# Nanobody substitutions at an interface with ribosomal protein S7

## Sequences and site

Target, 40S ribosomal protein S7 from Laurasiatheria (possibly only one domain of it): MLLRMEIEVDGGRKAIIIFVPVPQLKSFQKIQVRLVRELEKKFSGKHVVFIAQRKDSAQANSKSRTKNKQKRPRSRTLTAVHDAILEDLVFPSEIVGKRIRVKLDGSRLIKVHLDKAQQNNVEHKVETFSGVYKKLTGKDVNFEFPEFQL

Starting binder, a 125-residue nanobody (VHH): QVQLVESGGGSVQAGGSLRLSCAASGTTLSNNRLGWFRQAPGKEREGVAALNPRRGTAYYADSVKGRFTVSLDNAKNTVYLQMNSLKPEDTALYYCAARPYRGLSGSYDEDDIYWGQGTQVTVSA

The two are predicted to dock like this:
């Protein structure tokens, strides 16, 4: 029925990723909080997240023979896919900011600011969110709930 | 050009109520994250209430929770702060703020926040 993946995140917890067709995402989001609660009862000890199934436009573009930076929309399309994954991942919370830090070794850490209004609903899953995002995108991400950040 | 204009401030005795209004032009407030902030003399500006129109959710500073309510009237393009059971410590210059949704690729930028001029609230004992 729906495609799913099980992964292990830091700390030994397992997570189930359910991939939803993009046209159905909004319909799933209407019931997602309840559905996740029921699925987590069924899969005791595992977190469940929903992510829309999207194609990686950057891989399609890797066969382009042009060297012109006018392919920037395709590069931004890959970034847009990764950002969309992040938005799906944290639902019902909402991302209110994103900061990128470059560490001394040249690696990048993304700090994601989440809407404080939903903190109680999602804060227990932030390590799972980080693990899933790392698995799907290779990027490191941390989550914060800043007060009154617009 | 975006403009936010606050009104409804004034003097009131403790226990009283006031409703602040923030009328917007040049932007549709339902496409913005909205907030009320205040600054008392000699203190840093602090958040009071925030409203996320996309989710229909609000949150409040602990010091005002249960007493203040933020709401949006889409038809009037105006955000309100209803302040009940006012205390002398609520005395401050109150600002509304709006930040347009830009998606994640736009990133956070403080220059994207629109501020009103402020309206004074004075609560006497």
């Amino acid at each position: 029925m729906l495609l799913r993946m099980e992964i292990e995140v830091d700390g030994g917890r397992k997570a189930i990723i359910i991939f939803v067709p993009v046209p159905q995402l909004k319909s799933f989001q209407k019931i997602q909080v309840r559905l996740v609660r029921e699925l987590e009862k069924k899969f005791s000890g595992k977190h469940v997240v929903f992510i829309a199934q999207r194609k990686d436009s950057a891989q399609a573009n890797s066969k382009s023979r042009t060297k012109n930076k006018q392919k920037r929309p395709r590069s931004r399309t890959l970034t847009a896919v990764h950002d969309a994954i992040l938005e799906d991942l944290v639902f019902p919370s909402e991302i209110v900011g994103k900061r990128i830090r470059v560490k001394l070794d040249g690696s990048r850490l993304i700090k994601v600011h989440l809407d404080k209004a939903q903190q109680n609903n999602v804060e227990h899953k932030v390590e799972t969110f980080s693990g899933v995002y790392k698995k799907l995108t290779g990027k490191d991400v941390n989550f914060e709930f800043p007060e009154f950040q617009l | 050009q975006v403009q936010l204009v606050e009104s409804g401030g004034g003097s009131v005795q403790a226990g009283g109520s006031l409703r602040l209004s923030c009328a917007a032009s040049g932007t549709t407030l339902s496409n913005n994250r909205l907030g009320w902030f205040r600054q008392a003399p000699g203190k840093e500006r602090e958040g009071v209430a925030a409203l996320n129109p996309r989710r229909g959710t609000a949150y409040y500073a602990d010091s005002v929770k249960g007493r203040f309510t933020v709401s949006l009237d889409n038809a009037k393009n105006t955000v309100y702060l209803q302040m009940n059971s006012l205390k002398p410590e609520d005395t401050a210059l109150y600002y509304c703020a709006a930040r347009p949704y830009r998606g994640l690729s736009g990133s956070y930028d403080e220059d994207d926040i629109y501020w009103g001029q402020g309206t004074q609230v004075t609560v006497s004992a």

The site on the target comprised a helix bearing Asp83, Leu86 and Glu87, a loop from Phe91 to Ile95, a strand from Val96 to Arg99, a loop from Asp115 to Gln118, and the C-terminal tail from Pro146 to Leu150. Residues were numbered sequentially along each chain, not by an antibody scheme.

All structures were predictions, and effects on binding were inferred from their interface scores rather than measured. At each step, a variant of the current lead was compared with that lead, which was initially the starting binder.

## Contacts around target Glu94 and Asp115

In step 1, the CDR1 substitution Arg33Tyr produced a large predicted loss. The binder's arginine had formed a salt bridge with target Asp115 and packed against Val96 and Leu150, whereas the variant could not be placed reliably on the target. Tyrosine offers packing surface but no positive charge, so the missing ion pair was a plausible cause.

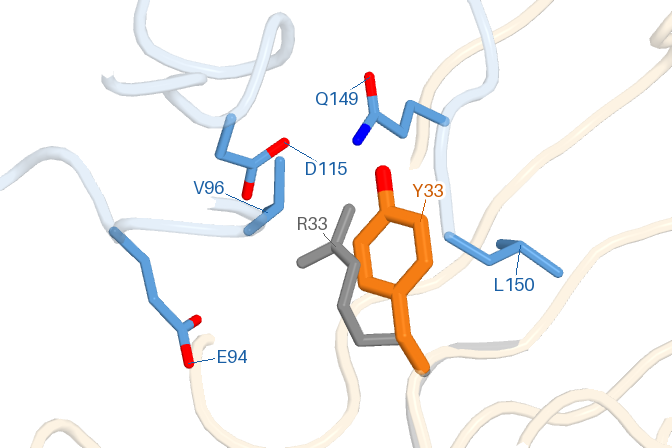
Arg33Tyr, laid onto the earlier design's pose, near target Glu94, Val96, Asp115 and Leu150, with the old side chain gray, the new one orange and target residues blue. Only one of the repeated predictions is pictured each time, with dashes for its possible hydrogen bonds; the text counts only contacts that most of the models share.

Predicted affinity fell in step 2 with Arg55Tyr, in CDR2. Arg55 had rested against target Phe91 and paired with the carboxylate of Glu94. The tyrosine variant had no dependable pose. An aromatic ring might suit Phe91, but it probably could not replace a flexible, charged side chain beside an acidic residue.

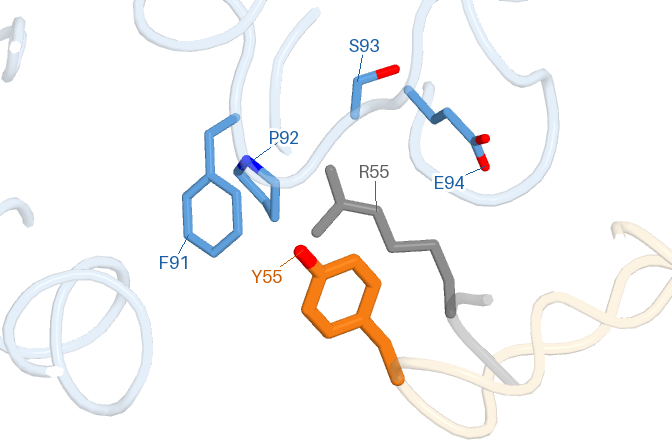
Arg55Tyr beside the target loop of Phe91, Pro92, Ser93 and Glu94.

Step 3 combined Tyr59Phe in CDR2 with Tyr101Arg in CDR3, and the pair was predicted to be neutral. The binder's Tyr59 had packed against target Lys116, Ala117 and Phe148 and hydrogen-bonded to the Phe148 backbone. Phenylalanine, which lacks the hydroxyl, lost that bond and lay against Lys116, Glu147 and Phe148. At binder position 101, a tyrosine that only grazed target Glu94 became an arginine that packed against it and formed salt bridges with both Glu87 and Glu94.

The new ion pairs may have offset the lost hydrogen bond, or both changes may have mattered little. Neither substitution was tested alone, and neither was carried forward.

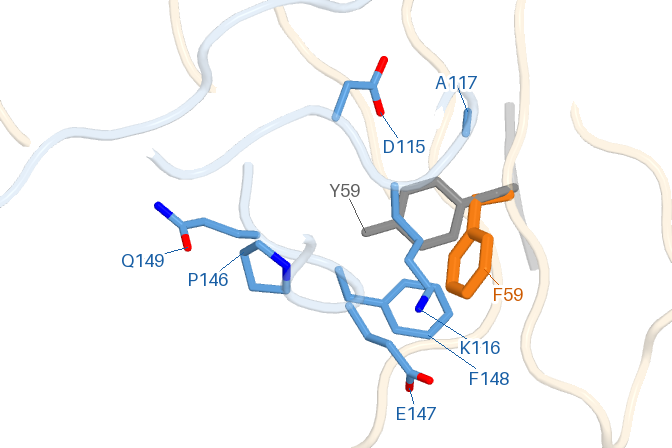
Tyr59Phe among target Lys116, Ala117, Glu147 and Phe148.

## The patch at target Val96 and Leu150

Arg99Glu, in CDR3, was predicted to be strongly deleterious in step 4. The binder's Arg99 had hydrogen-bonded to the backbone of target Val96 and Leu150 and packed against Leu150. No credible complex emerged with glutamate. Its side chain is shorter, cannot donate hydrogen bonds to backbone carbonyls when ionized, and would have brought negative charge toward the target's C terminus.

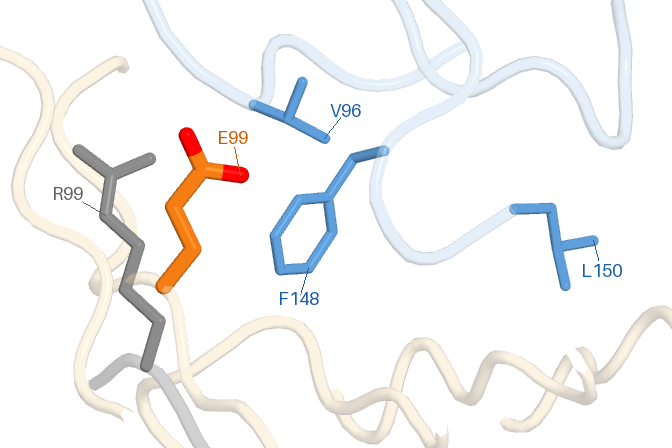
Arg99Glu near target Val96, Phe148 and Leu150.

The step 5 variant, carrying Arg55Val and Arg99Trp, was far inferior by the score. Its binding mode was uncertain, so new contacts could not be assigned. Valine lacks the charge and reach with which the binder's Arg55 had engaged target Glu94 and Phe91, and a rigid indole seemed unlikely to reproduce the backbone bonds of Arg99. The loss could not be divided between the two substitutions.

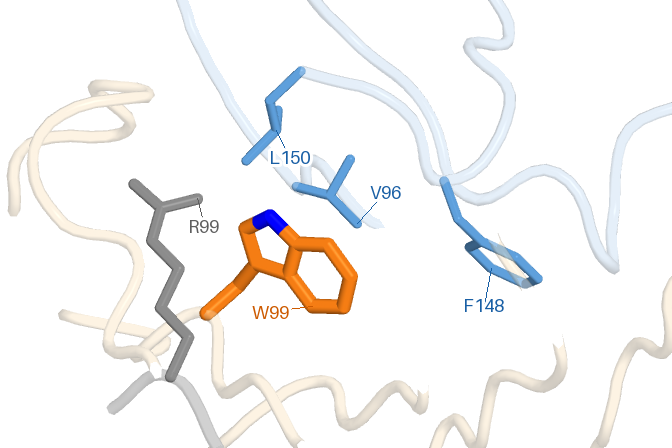
Arg99Trp near target Val96, Phe148 and Leu150.

In step 6, predicted affinity fell sharply with Arg99Gln. The backbone bonds to target Val96 and Leu150 again gave way to an unresolved pose. Glutamine is uncharged and can donate hydrogen bonds, so repulsion of glutamate could not be the whole explanation at this position. The variants together suggested a need for arginine's particular combination of length, positive charge and hydrogen-bond donors.

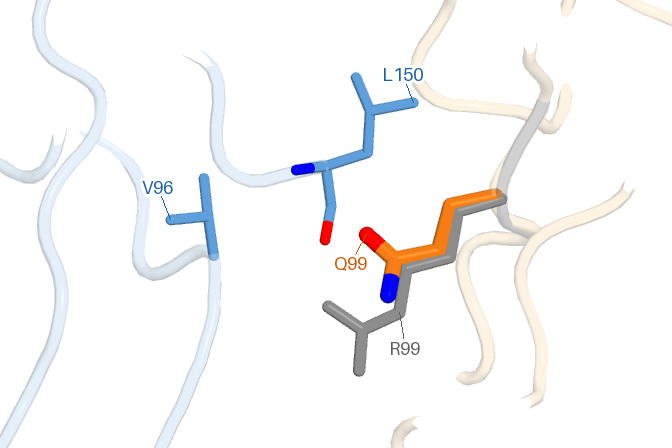
Arg99Gln, laid onto the earlier design's pose, with target Val96 and Leu150.

Arg33Phe gave a large predicted loss in step 7. Phenylalanine might have suited the nonpolar side chains of target Val96 and Leu150, but it could not keep the salt bridge to Asp115, and no reliable pose was obtained. The similar results with tyrosine and phenylalanine argued against the hydroxyl as the cause and pointed to the lost charge, the shape of the ring, or both.

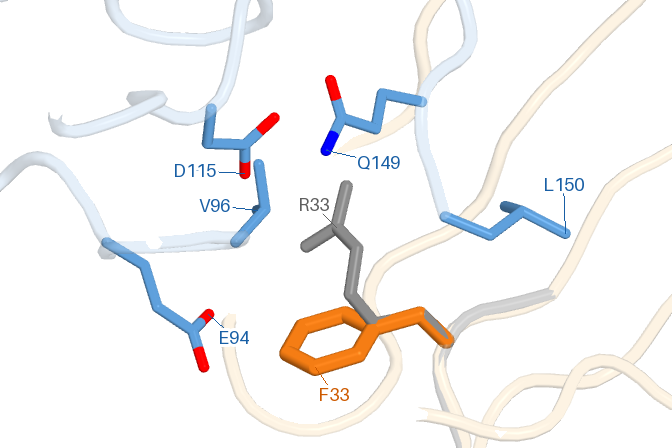
Arg33Phe, laid onto the earlier design's pose, near target Glu94, Val96, Asp115 and Leu150.

## The target's helix, strand and tail

In step 8, Leu104Tyr in CDR3 left predicted affinity essentially unchanged. The binder's leucine had packed against target Asp83 and Glu87 on the helix and Ile95 in the adjoining loop, while tyrosine packed against Glu87 alone. The contacts did not explain why this narrower footprint carried no evident cost. The substitution was not retained.

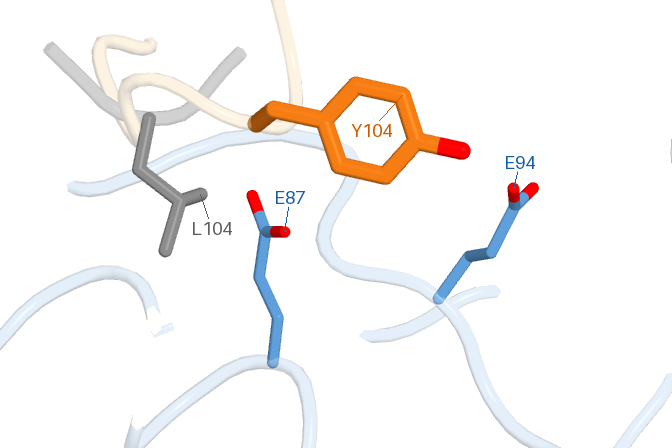
Leu104Tyr with target Glu87 and Glu94, the old binder laid onto the new pose.

Step 9 paired Arg33Phe with the CDR3 substitution Tyr108Phe, a combination predicted to be strongly deleterious. The binder's Tyr108 had made only glancing contact with the target strand from Val96 to Arg99, and the variant lacked a trustworthy pose. Because Arg33Phe had caused a large predicted loss by itself, it was sufficient to account for the result. Tyr108Phe provided no rescue, and its own effect remained unknown.

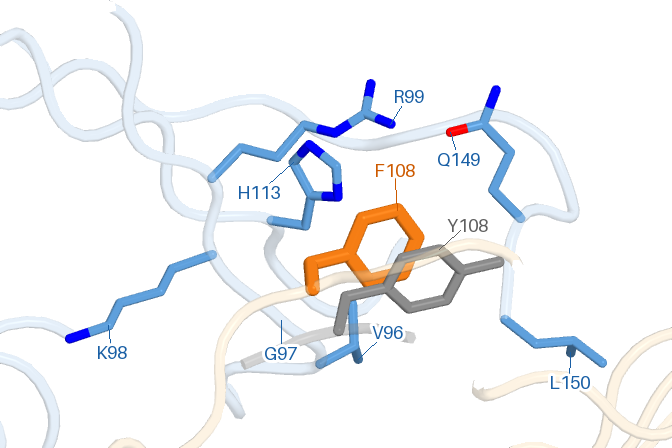
Tyr108Phe beside target Val96, Gly97, Lys98 and Arg99.

The Gly35Met variant of step 10 was inferior by the score. This CDR1 glycine had lain at the margin of contact with target Leu150, and the methionine variant could not be docked with confidence. Glycine may have left room for the target's tail, whose Phe148 and Leu150 packed against the binder's framework residue Phe37. A long side chain could have crowded that space, although no clash was established.

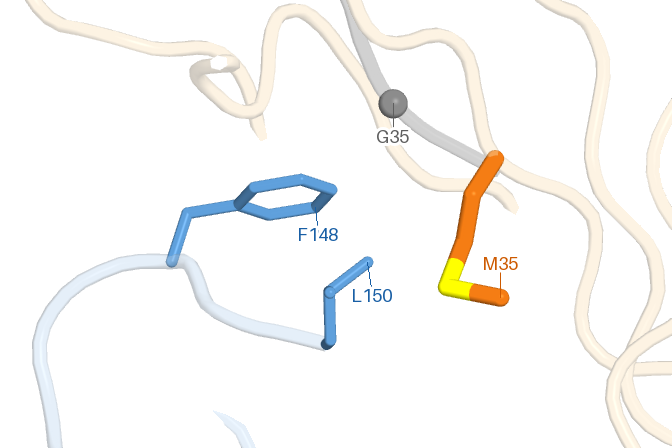
Gly35Met near target Phe148 and Leu150.

With Leu104Ile in step 11, predicted affinity rose. Isoleucine kept the leucine's packing against target Asp83, Glu87 and Ile95, extended it to Leu86 and Lys98, and formed a backbone hydrogen bond to Glu87. The two residues are isomers, so the gain probably reflected shape: branching nearer the backbone may have seated the side chain better between the target's helix and strand. This variant became the current lead.

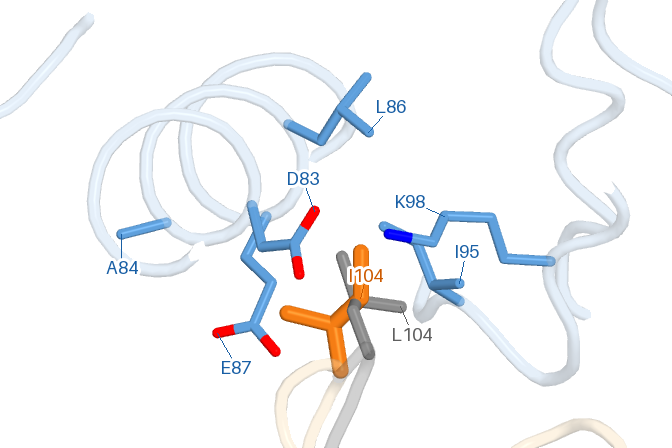
Leu104Ile among target Asp83, Leu86, Glu87, Ile95 and Lys98.

## The binder's CDR2 face

Step 12 introduced Tyr59Met into the Ile104 lead and resulted in a large predicted loss. The tyrosine had packed against target Lys116, Ala117 and Phe148 and bonded to the Phe148 backbone; with methionine, no convincing pose was found. Since the variant containing Phe59 had stayed in place without that bond, the flat ring was probably the more important feature. That inference was tentative, because Tyr101Arg had accompanied the phenylalanine.

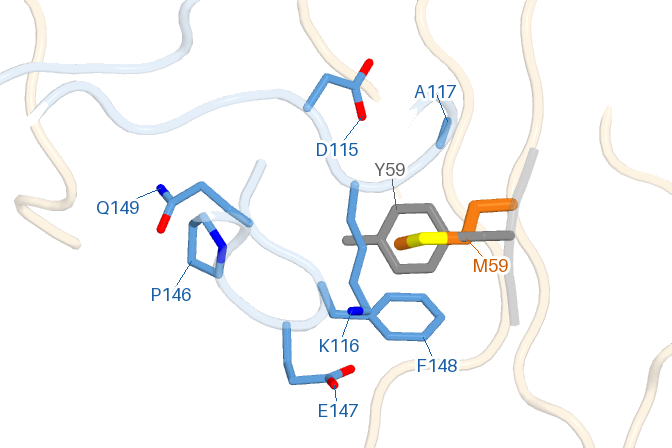
Tyr59Met among target Lys116, Ala117, Glu147 and Phe148.

Arg54Thr, in step 13, was far inferior by the score. The binder's Arg54 had formed a salt bridge with target Glu94, whereas the short, neutral threonine made no persistent contact. Elsewhere, binder Arg33 lost its packing on Val96, Tyr101 its contact with Glu94, and Ile104 its backbone bond to Glu87. New hydrogen bonds from binder Arg55 to the target's Ser93 backbone and from binder Ser105 to target Asp83 did not compensate. The ion pair therefore appeared to help position the wider interface.

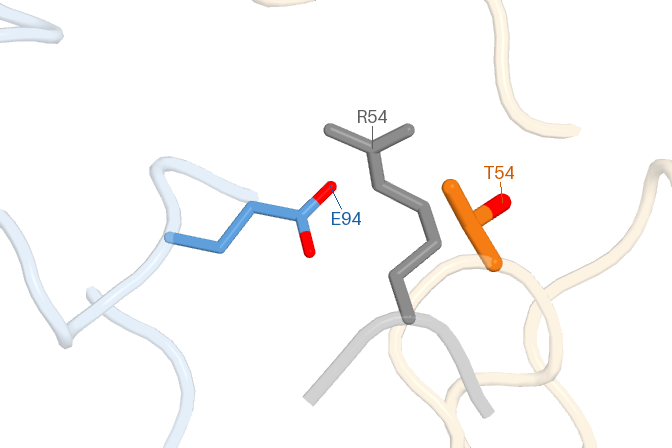
Arg54Thr with target Glu94.

Predicted affinity dropped steeply in step 14 with Tyr59Lys. In place of tyrosine's packing and backbone bond at target Phe148, there was no well-defined complex. Lysine, like methionine, is flexible and has no ring, and its charge may also have been unfavorable near target Lys116. Positive charge evidently did not suit every position facing this acid-rich site.

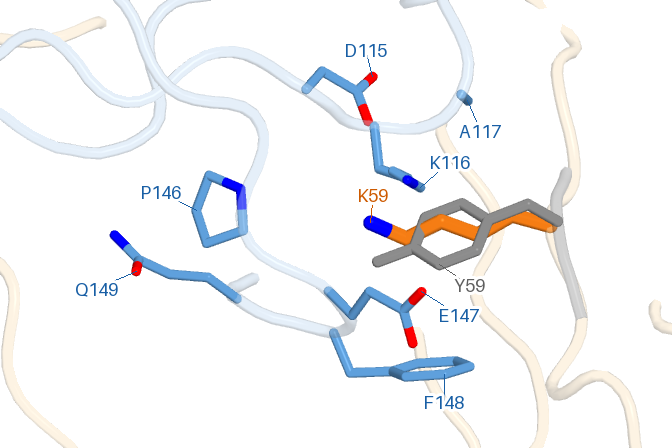
Tyr59Lys, laid onto the earlier design's pose, among target Lys116, Ala117, Glu147 and Phe148.

Step 15 combined Asn52Ser and Thr57Ser and yielded a large predicted gain. The binder's Asn52 had hydrogen-bonded to target Glu94 and Asp115, and serine kept only the bond to Glu94. Binder position 57 remained in marginal contact with target Asp115, Ala117 and Gln118.

The new contacts arose at the binder's arginines: Arg33 bonded to the target's Gln149 backbone, Arg54 added a salt bridge with Glu87, and Arg55 bonded to the Ser93 backbone. Binder Tyr101 lost its packing on Glu94, and Ile104 its backbone bond to Glu87. As both also disappeared in step 13, neither was a good guide to the outcome. Smaller side chains may have let CDR2 settle more favorably against the target, but neither substitution could be credited individually. Both were carried forward.

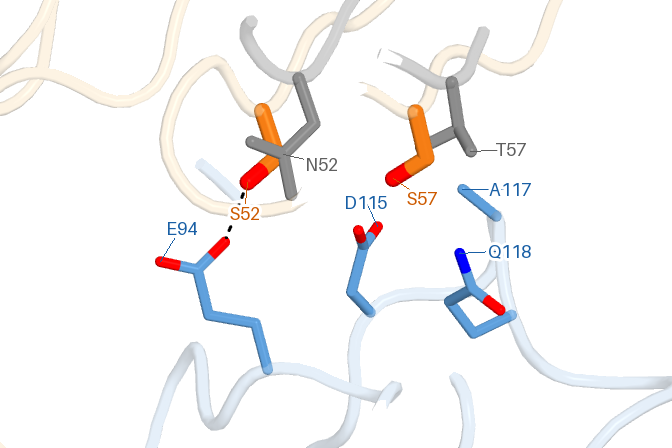
Asn52Ser and Thr57Ser near target Glu94, Asp115, Ala117 and Gln118.

## The resulting complex

The best design overall carried Asn52Ser, Thr57Ser and Leu104Ile. It was far superior to the starting binder by the score, and its interface was predicted with confidence.

Sequence of this design: QVQLVESGGGSVQAGGSLRLSCAASGTTLSNNRLGWFRQAPGKEREGVAALSPRRGSAYYADSVKGRFTVSLDNAKNTVYLQMNSLKPEDTALYYCAARPYRGISGSYDEDDIYWGQGTQVTVSA

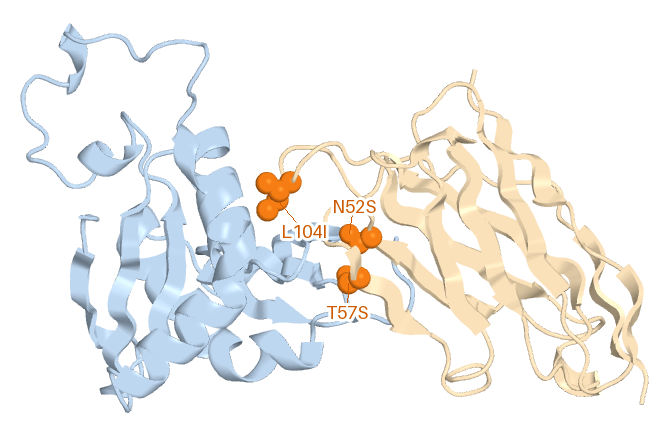
The whole final complex, with the target pale blue, the binder pale orange and side chains that differ from the start shown as orange spheres.

## What the predictions favored

The predictions favored binder arginines facing the target's acidic side chains and backbone. In the final model, Arg33 formed salt bridges with target Glu94 and Asp115, and Arg54 with Glu87 and Glu94. Arg55 packed against Phe91 and bonded to the Pro92 and Ser93 backbone, while Arg99 engaged Leu150 through packing and a backbone bond.

Nonpolar contacts depended on shape. The models favored an aromatic ring at binder position 59 against target Lys116 and Phe148, with binder Phe37, Ala50 and Ala61, which were never varied, also packing against Phe148. Isoleucine was preferred at binder position 104, beside target Asp83, Leu86 and Ile95, and serines were favored as a pair at binder positions 52 and 57.

The changes to avoid were replacing any of these arginines, exchanging the ring at binder position 59 for a flexible chain, and adding bulk at binder Gly35.